# Reading a minibinder interface on a DUF1877 protein

The target is a DUF1877 family protein from Actinomycetes, or possibly one domain of it.

Target sequence: MSLIVQAFVVEEDGTERDLDPPKPGGDLAGFEEWRKTVWGSAAVQALGAYWFPLLASGNPLTVPPHAVPELLEECALLRTHLDAIAPQADQWHTREWYVDALSKRLSNIKAVAEQALHAGGGVYFW

The binder is a helical miniprotein of 64 residues.

Starting sequence: SIRALRRIFKQALDDRAAAIRRGERVTLEGFDAQYLPLASTDDGRYAFDNGRANVAELIEDYQQ

Backbone model:
């Protein structure tokens, strides 16, 4: 199961319009299990993140336009702690591979959040 | 609609991830055969290209 991140804008009539990913493949935020094991992990919570831990519920998450700068601050925070929050090695890949994968997915989230910030919109995970 | 297309391609990715976990072979040729008809509009083409990129990465990462 995949976790998807996207930007949206709110039109004058109150409807939401989804934006395309900044690039093909740029909407991947990791695996569904990462909601609890990475984004909502004890390590991420201990860093003081607010938005990322909300993904642990498994529900869709909306970051409203005014909070997008906060999400971007959390992206910068997590970027400096990738080794502390990355998944452990498994039958498929080493821990180092997962650190690199985490870095890529965090970069995707950051790029989507920057797209939203530039457009005056919000960010949606689902 | 764009939202409907995105749901289709998310499901396509999730189905293929599950297939790989079962030890089944997934190919871009099979993906293209199933989903290329949706690429006939501008919205469909963008959604298809994005979905294809996601499946290609999945194959590279997990179906060595």
């Amino acid at each position: 199961m995949s976790l998807i991140v996207q930007a949206f804008v709110v039109e004058e009539d109150g409807t939401e319009r989804d934006l395309d990913p900044p690039k093909p493949g740029g909407d991947l935020a990791g695996f569904e299990e990462w909601r609890k094991t990475v984004w909502g992990s004890a390590a991420v919570q201990a860093l003081g993140a607010y938005w990322f831990p909300l993904l642990a519920s498994g529900n869709p998450l909306t970051v409203p336009p005014h909070a997008v700068p906060e999400l971007l601050e959390e992206c910068a925070l997590l970027r400096t702690h990738l080794d502390a929050i990355a998944p452990q090695a498994d039958q498929w890949h080493t821990r180092e591979w997962y650190v690199d994968a985490l870095s890529k997915r965090l970069s995707n989230i950051k790029a989507v959040a920057e797209q939203a910030l530039h457009a005056g919109g919000g960010v949606y995970f689902w | 609609s764009i939202r409907a297309l995105r749901r289709i391609f998310k499901q396509a990715l999730d189905d293929r991830a599950a297939a790989i976990r079962r030890g089944e072979r997934v190919t871009l040729e099979g993906f293209d055969a199933q989903y290329l008809p949706l690429a006939s509009t501008d919205d469909g083409r963008y959604a298809f290209d994005n979905g294809r990129a996601n499946v290609a990465e999945l194959i590279e990462d997990y179906q060595q």

The site on the target includes the N-terminus, the neighbouring strand residues I4 and W126, and an acidic stretch from E16 to D27. It continues across an aromatic patch (F31, W92, H93 and W97) to a basic pair, K104 and R105. The binder meets this surface with helices 1 and 3.

Every structure and outcome here is a computational prediction, and none comes from an assay. Mutations are always in the binder, and each mutant is ranked against the current lead, which at first is the starting design.

## Helix 1 and the basic pair

Problem: Is K10M/E57F predicted to make this a weaker binder of the target?

Solution: Yes, weaker. In the current lead, K10 on helix 1 lies against target I4 and W126 and hydrogen-bonds to the backbone of target S2. Binder E57, on helix 3, forms salt bridges with target K104 and R105. Neither hydrophobic replacement can supply those polar interactions, but the mutant cannot be placed reliably, and either mutation could be responsible.

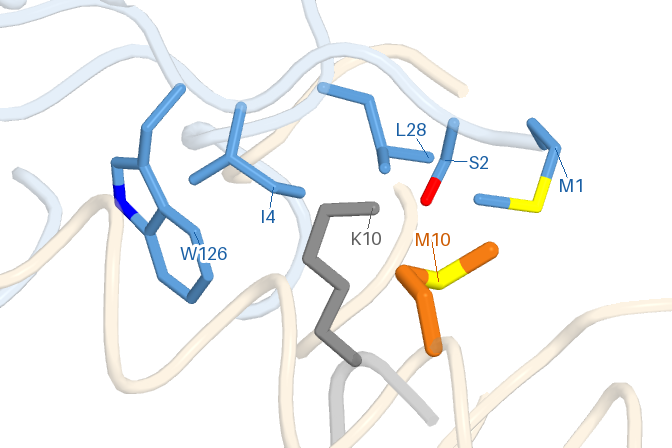
K10M overlaid on the current lead's pose near target S2, I4 and W126, with the old side chain gray, the new one orange and target residues blue. These views use one predicted model apiece and draw its polar contacts as dashes; a bond that most other predictions lack is treated as absent in the text.

Problem: How does K10Q/E57I affect the computed favourability of binding?

Solution: It goes down, and the binding mode becomes uncertain. Glutamine can still donate a hydrogen bond, but it is neutral and shorter than lysine, while isoleucine cannot pair with the target's basic residues. The two effects cannot be separated.

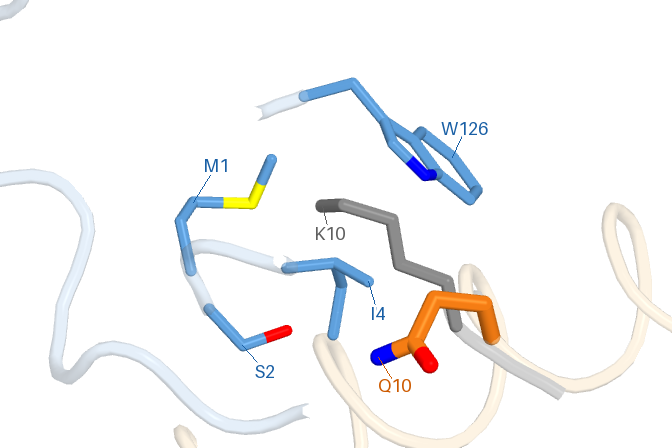
K10Q overlaid on the current lead's pose, beside target M1, S2, I4 and W126.

Problem: Does K10T make the modelled binder–target association less stable?

Solution: Yes, it becomes less stable. Binder E57 is untouched, so position 10 matters in its own right. There is no dependable structure to inspect, but threonine is probably too short to lie along target I4 and W126 and reach the S2 backbone.

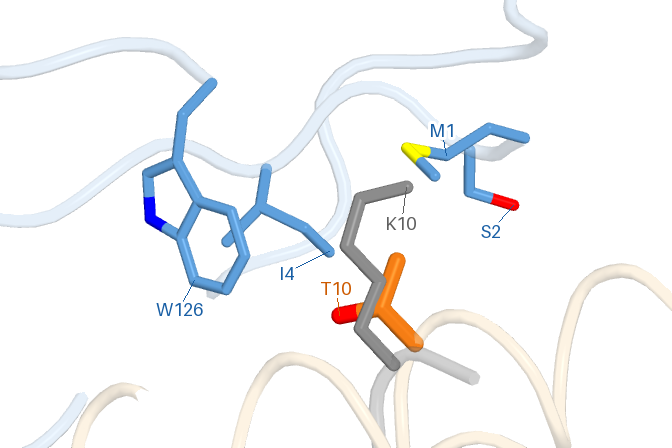
K10T with target M1, S2, I4 and W126.

Problem: Is R7L expected to weaken binding?

Solution: Yes, predicted binding is weaker. Binder R7, one helical turn from K10, rests against target W126, and with leucine the complex has no clear arrangement. Arginine's long chain and flat, charged tip may suit the tryptophan ring better than a compact hydrocarbon does.

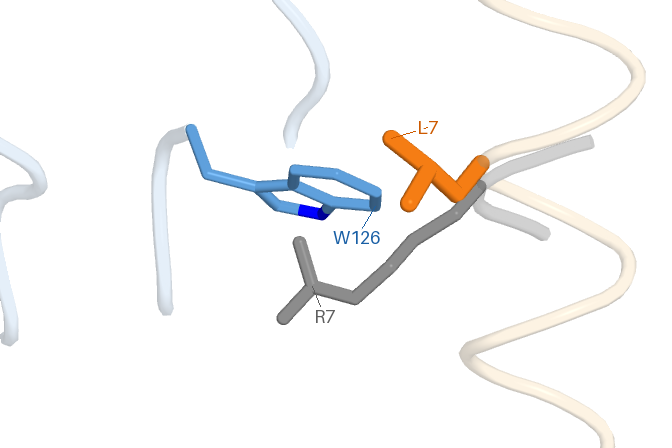
R7L beside target W126.

## The aromatic patch and the target's N-terminus

Problem: What does Y62F do to the predicted favourability of binding?

Solution: It is essentially unaffected, and the current lead keeps Y62. This tyrosine, near the end of helix 3, nestles among target F31, W92, H93 and W97. Phenylalanine retains all but W97, while elsewhere binder D14 loses its hydrogen bond to the target S2 side chain. The tie suggests that the ring matters more than its hydroxyl.

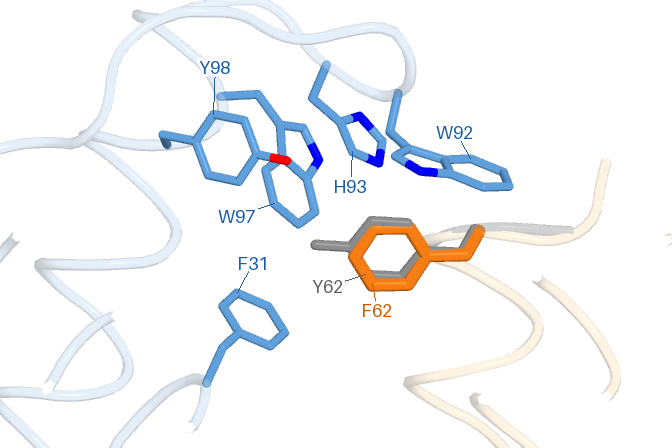
Y62F among target F31, W92, H93, W97 and Y98.

Problem: Does D14Q destabilise the modelled complex?

Solution: Yes, it is less stable. D14, on binder helix 1, touches target M1 and hydrogen-bonds to both the backbone and side chain of S2. Glutamine's contacts are unresolved, but a longer, neutral amide may fit this spot less well than a short carboxylate.

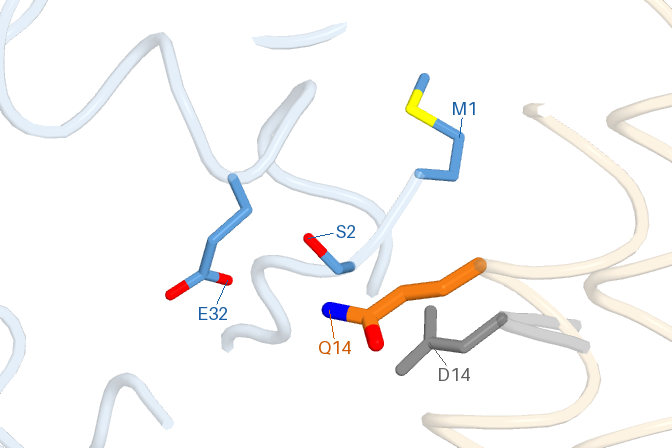
D14Q near target M1, S2 and E32.

## The acidic stretch and its neighbours

Problem: Does A53I give a weaker binder in the predictions?

Solution: Yes, a weaker one. A53, on binder helix 3, sits against target P24. A bulky, branched side chain could crowd that close approach, although the mutant's placement is too uncertain to show a clash.

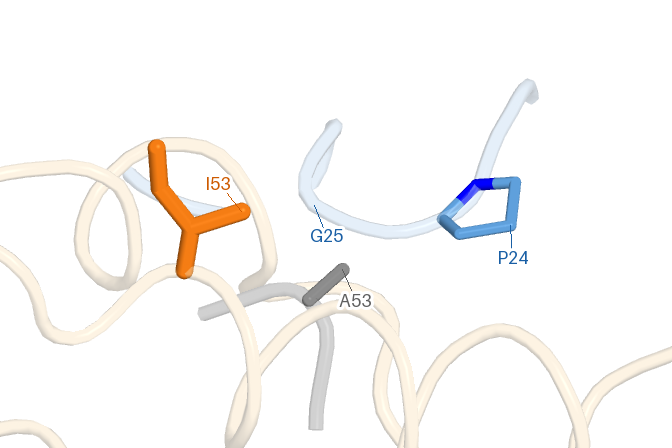
A53I overlaid on the current lead's pose, next to target P24 and G25.

Problem: How does the computed favourability of binding respond to R3Y?

Solution: It falls. R3, at the start of binder helix 1, forms a salt bridge with target D18 and a hydrogen bond to the backbone of target E16. The tyrosine mutant finds no well-defined position, plausibly because it gives up a positive charge facing an acidic surface.

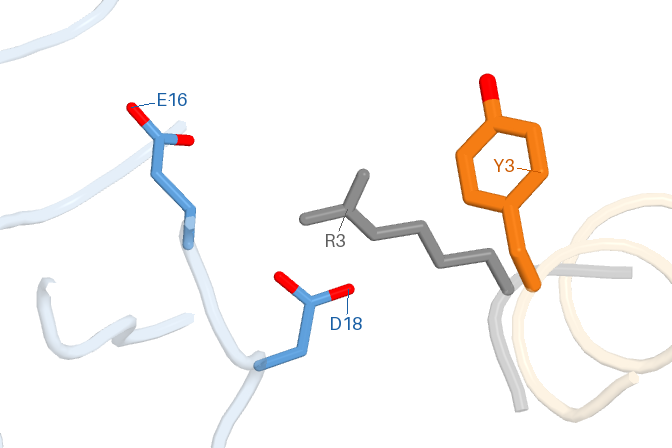
R3Y with target E16 and D18.

Problem: Is the association predicted to be less stable with N54D/D61L?

Solution: Yes, less stable. On helix 3, binder N54 hydrogen-bonds to target D27 and touches L28. Binder D61 leans on target W97 and bonds through its backbone to H93. Aspartate at 54 would put like charges together, but with two mutations and no trustworthy structure, repulsion is only a possible cause.

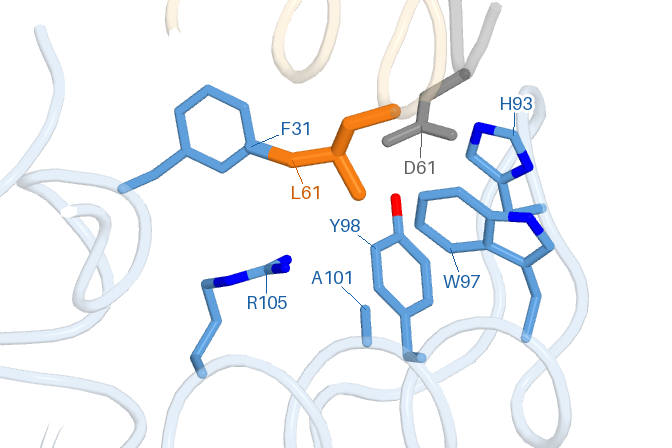
D61L near target H93, W97 and R105.

## Along helix 1 and across to helix 3

Problem: Does D14L weaken predicted binding?

Solution: Yes, it does, and the binder's position is left in doubt. Leucine might still touch target M1, but its side chain cannot hydrogen-bond to target S2. Together with D14Q, this suggests a preference for aspartate's short reach and charge.

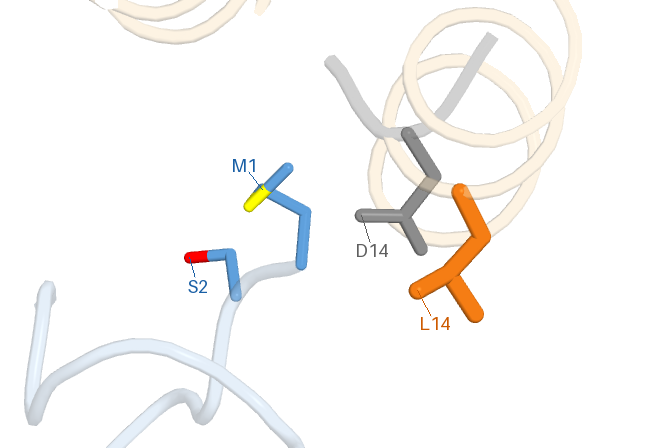
D14L beside target M1 and S2.

Problem: How is the modelled favourability of binding affected by R21L/D49E?

Solution: It goes up sharply, and this mutant becomes the current lead. Binder R21, late in helix 1, only grazes target M1 and F31, whereas L21 settles against target W92. Position 49 on helix 3 just brushes target P24 with either acid, and binder N50 gains contact with target P21. Leucine against tryptophan is an appealing hydrophobic explanation, but neither mutation is tested alone. Both are carried forward.

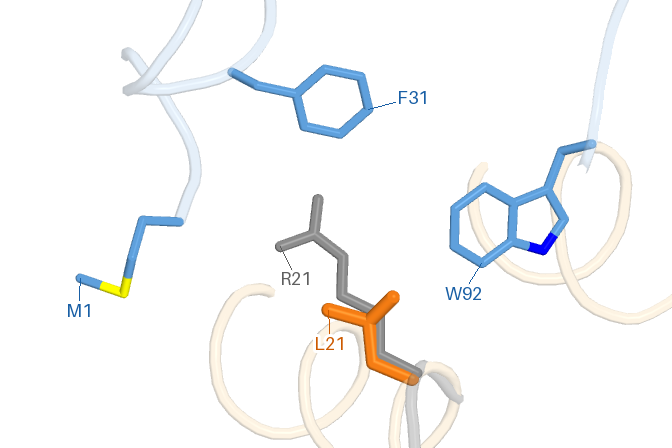
R21L with target M1, F31 and W92.

Problem: Does K10R/E57A make the computed association less stable?

Solution: Yes, far less stable than with the new lead, and no reliable binding mode emerges. Arginine keeps the charge at position 10, but its broad tip may not fit as lysine does beside target S2, I4 and W126. Alanine also forfeits the salt bridges to target K104 and R105, so the blame may be shared.

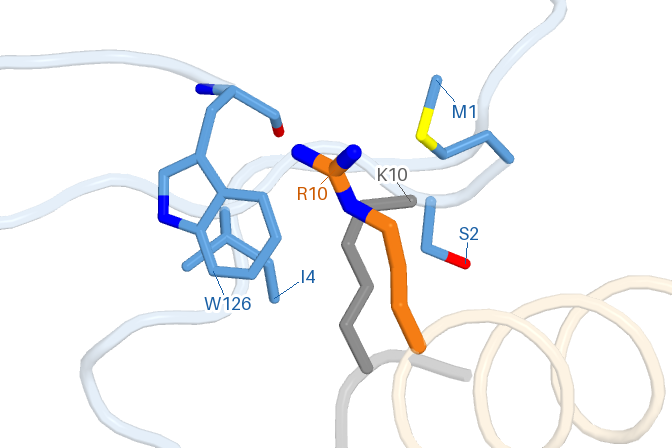
K10R beside target M1, S2, I4 and W126.

Problem: Is R3D/A53P predicted to make the design a weaker binder?

Solution: Yes, much weaker. In the current lead, binder R3 pairs with target E16 and D18, which aspartate would be expected to repel. Proline at 53 may distort helix 3 where it passes target P24. Both ideas rest on general chemistry, since the mutant's contacts cannot be assigned.

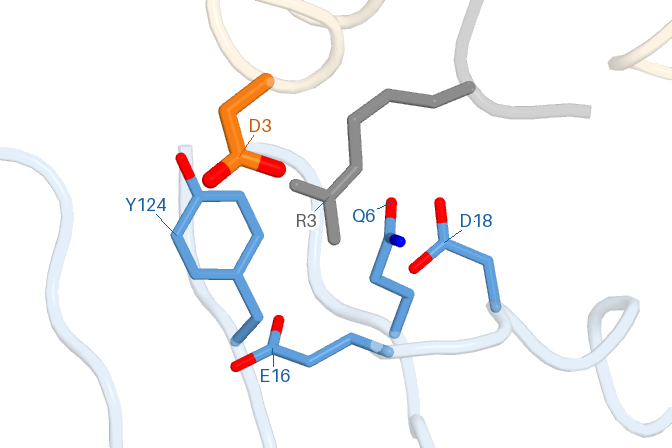
R3D overlaid on the current lead's pose, near target Q6, E16, D18 and Y124.

## Helix 3 from the proline loop to the basic pair

Problem: What happens to the predicted favourability of binding with R3Y/N50L?

Solution: It drops steeply. Binder Y3 loses arginine's salt bridges and makes no lasting contact. Binder L50 still touches target P21, but gives up asparagine's contact with P24 and its hydrogen bonds to D27 and the G25 backbone.

The whole binder shifts. Its R6 trades contacts with target Q6, L19 and D27 for a salt bridge to D18, while its L13 and D14 make new contacts at the target's N-terminus. These apparently fail to compensate. R3Y alone also lowers predicted binding, so the share due to N50L is unknown.

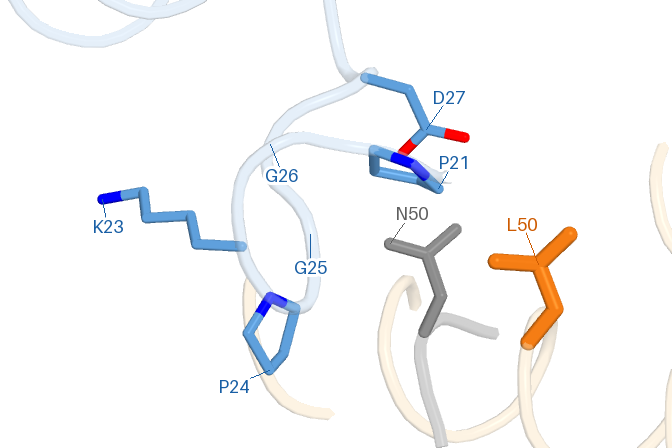
N50L beside target P21, P24, G25 and D27.

Problem: Does Y46R make the modelled association less stable?

Solution: No, it becomes more stable, and Y46R joins R21L/D49E in the current lead. Binder Y46, on helix 3, lies against target D20 and P21 and hydrogen-bonds to the P21 backbone. Arginine gives up P21 but stays against D20 and forms a salt bridge with it. Complementing this acidic loop seems to be worth more than the contacts lost.

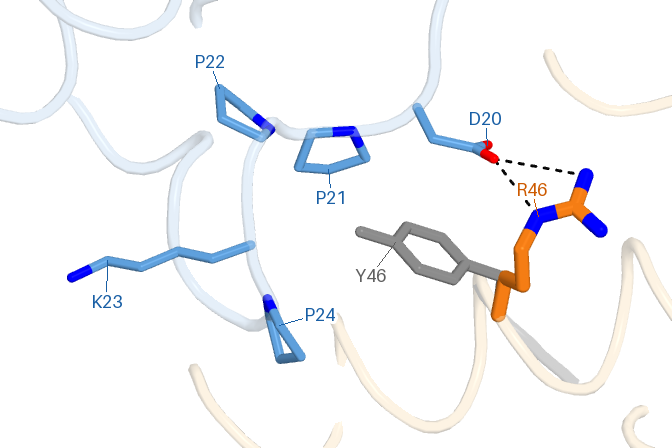
Y46R along the target loop from D20 to P24.

Problem: Is R46W expected to make this a weaker binder?

Solution: Yes, by a wide margin. Tryptophan spreads over target D20, P21, K23 and P24, but the salt bridge is gone. Binder N50 also loses touch with target P21, while binder D14 gains packing against target S2. Since arginine outranks both aromatics tried here, charge pairing probably matters more than surface covered.

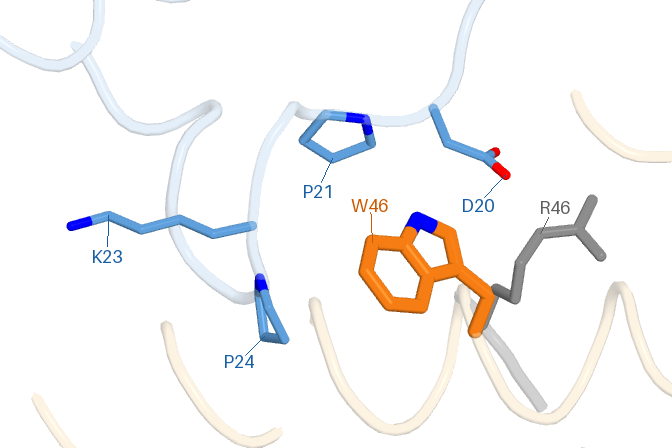
R46W with target D20, P21, K23 and P24.

Problem: How does E49V/E57L change the computed favourability of binding?

Solution: It goes down, so the current lead stands. Binder V49, like E49, hardly reaches target P24. Binder L57 loses glutamate's salt bridges to target K104 and R105 and only skims G25 and L28. Elsewhere, binder D61 pairs with target R105, binder N54 gains packing against target L28, and binder R6 parts from target P21. The lost bridges are the likeliest cause, though no mutant changes E57 alone.

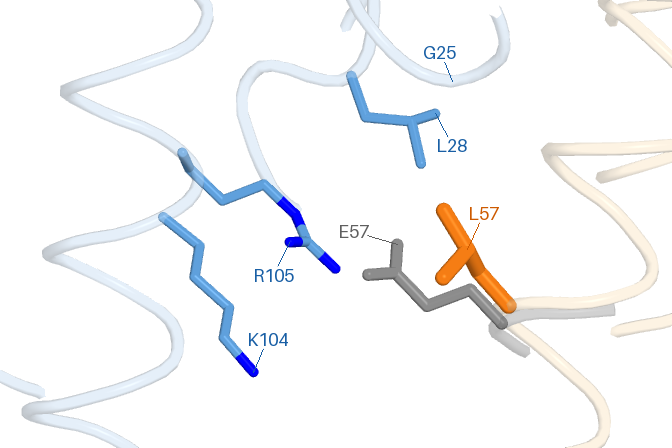
E57L among target G25, L28, K104 and R105.

## What this target wants from a binder

The best design in the series carries R21L/D49E/Y46R. It ranks far above the start in predicted binding, and its interface is modelled with confidence.

Final sequence: SIRALRRIFKQALDDRAAAILRGERVTLEGFDAQYLPLASTDDGRRAFENGRANVAELIEDYQQ

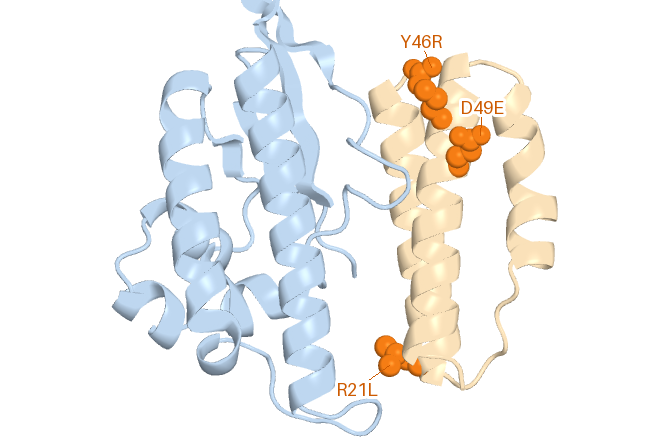
The final complex, with the target pale blue, the binder pale orange and the side chains changed by R21L/D49E/Y46R as orange spheres.

Opposite the target's acidic stretch, the predictions favour positive charge. Binder R3 pairs with target D18, R46 with target D20, and R6, which is never mutated, with target D27. Neutral hydrogen-bond donors, binder N50 and N54, also meet D27, although they are only changed in double mutants. A small alanine at 53 suits the approach to target P24.

Around the target's N-terminus and W126, the predictions favour arginine at binder position 7, lysine at 10 and aspartate at 14. At the aromatic patch, they accept tyrosine or phenylalanine at 62 and favour leucine at 21, at least alongside glutamate at 49. Binder D61 borders that patch, and an acid at 57 appears to suit target K104 and R105.

The predictions argue against aromatics at binder positions 3 and 46, bulk at 53 and, less directly, proline within helix 3 or acids facing the target's acids. Above all, they disfavour trading a side chain's salt bridge or hydrogen bonds for a hydrophobic residue, even one that covers more of the target.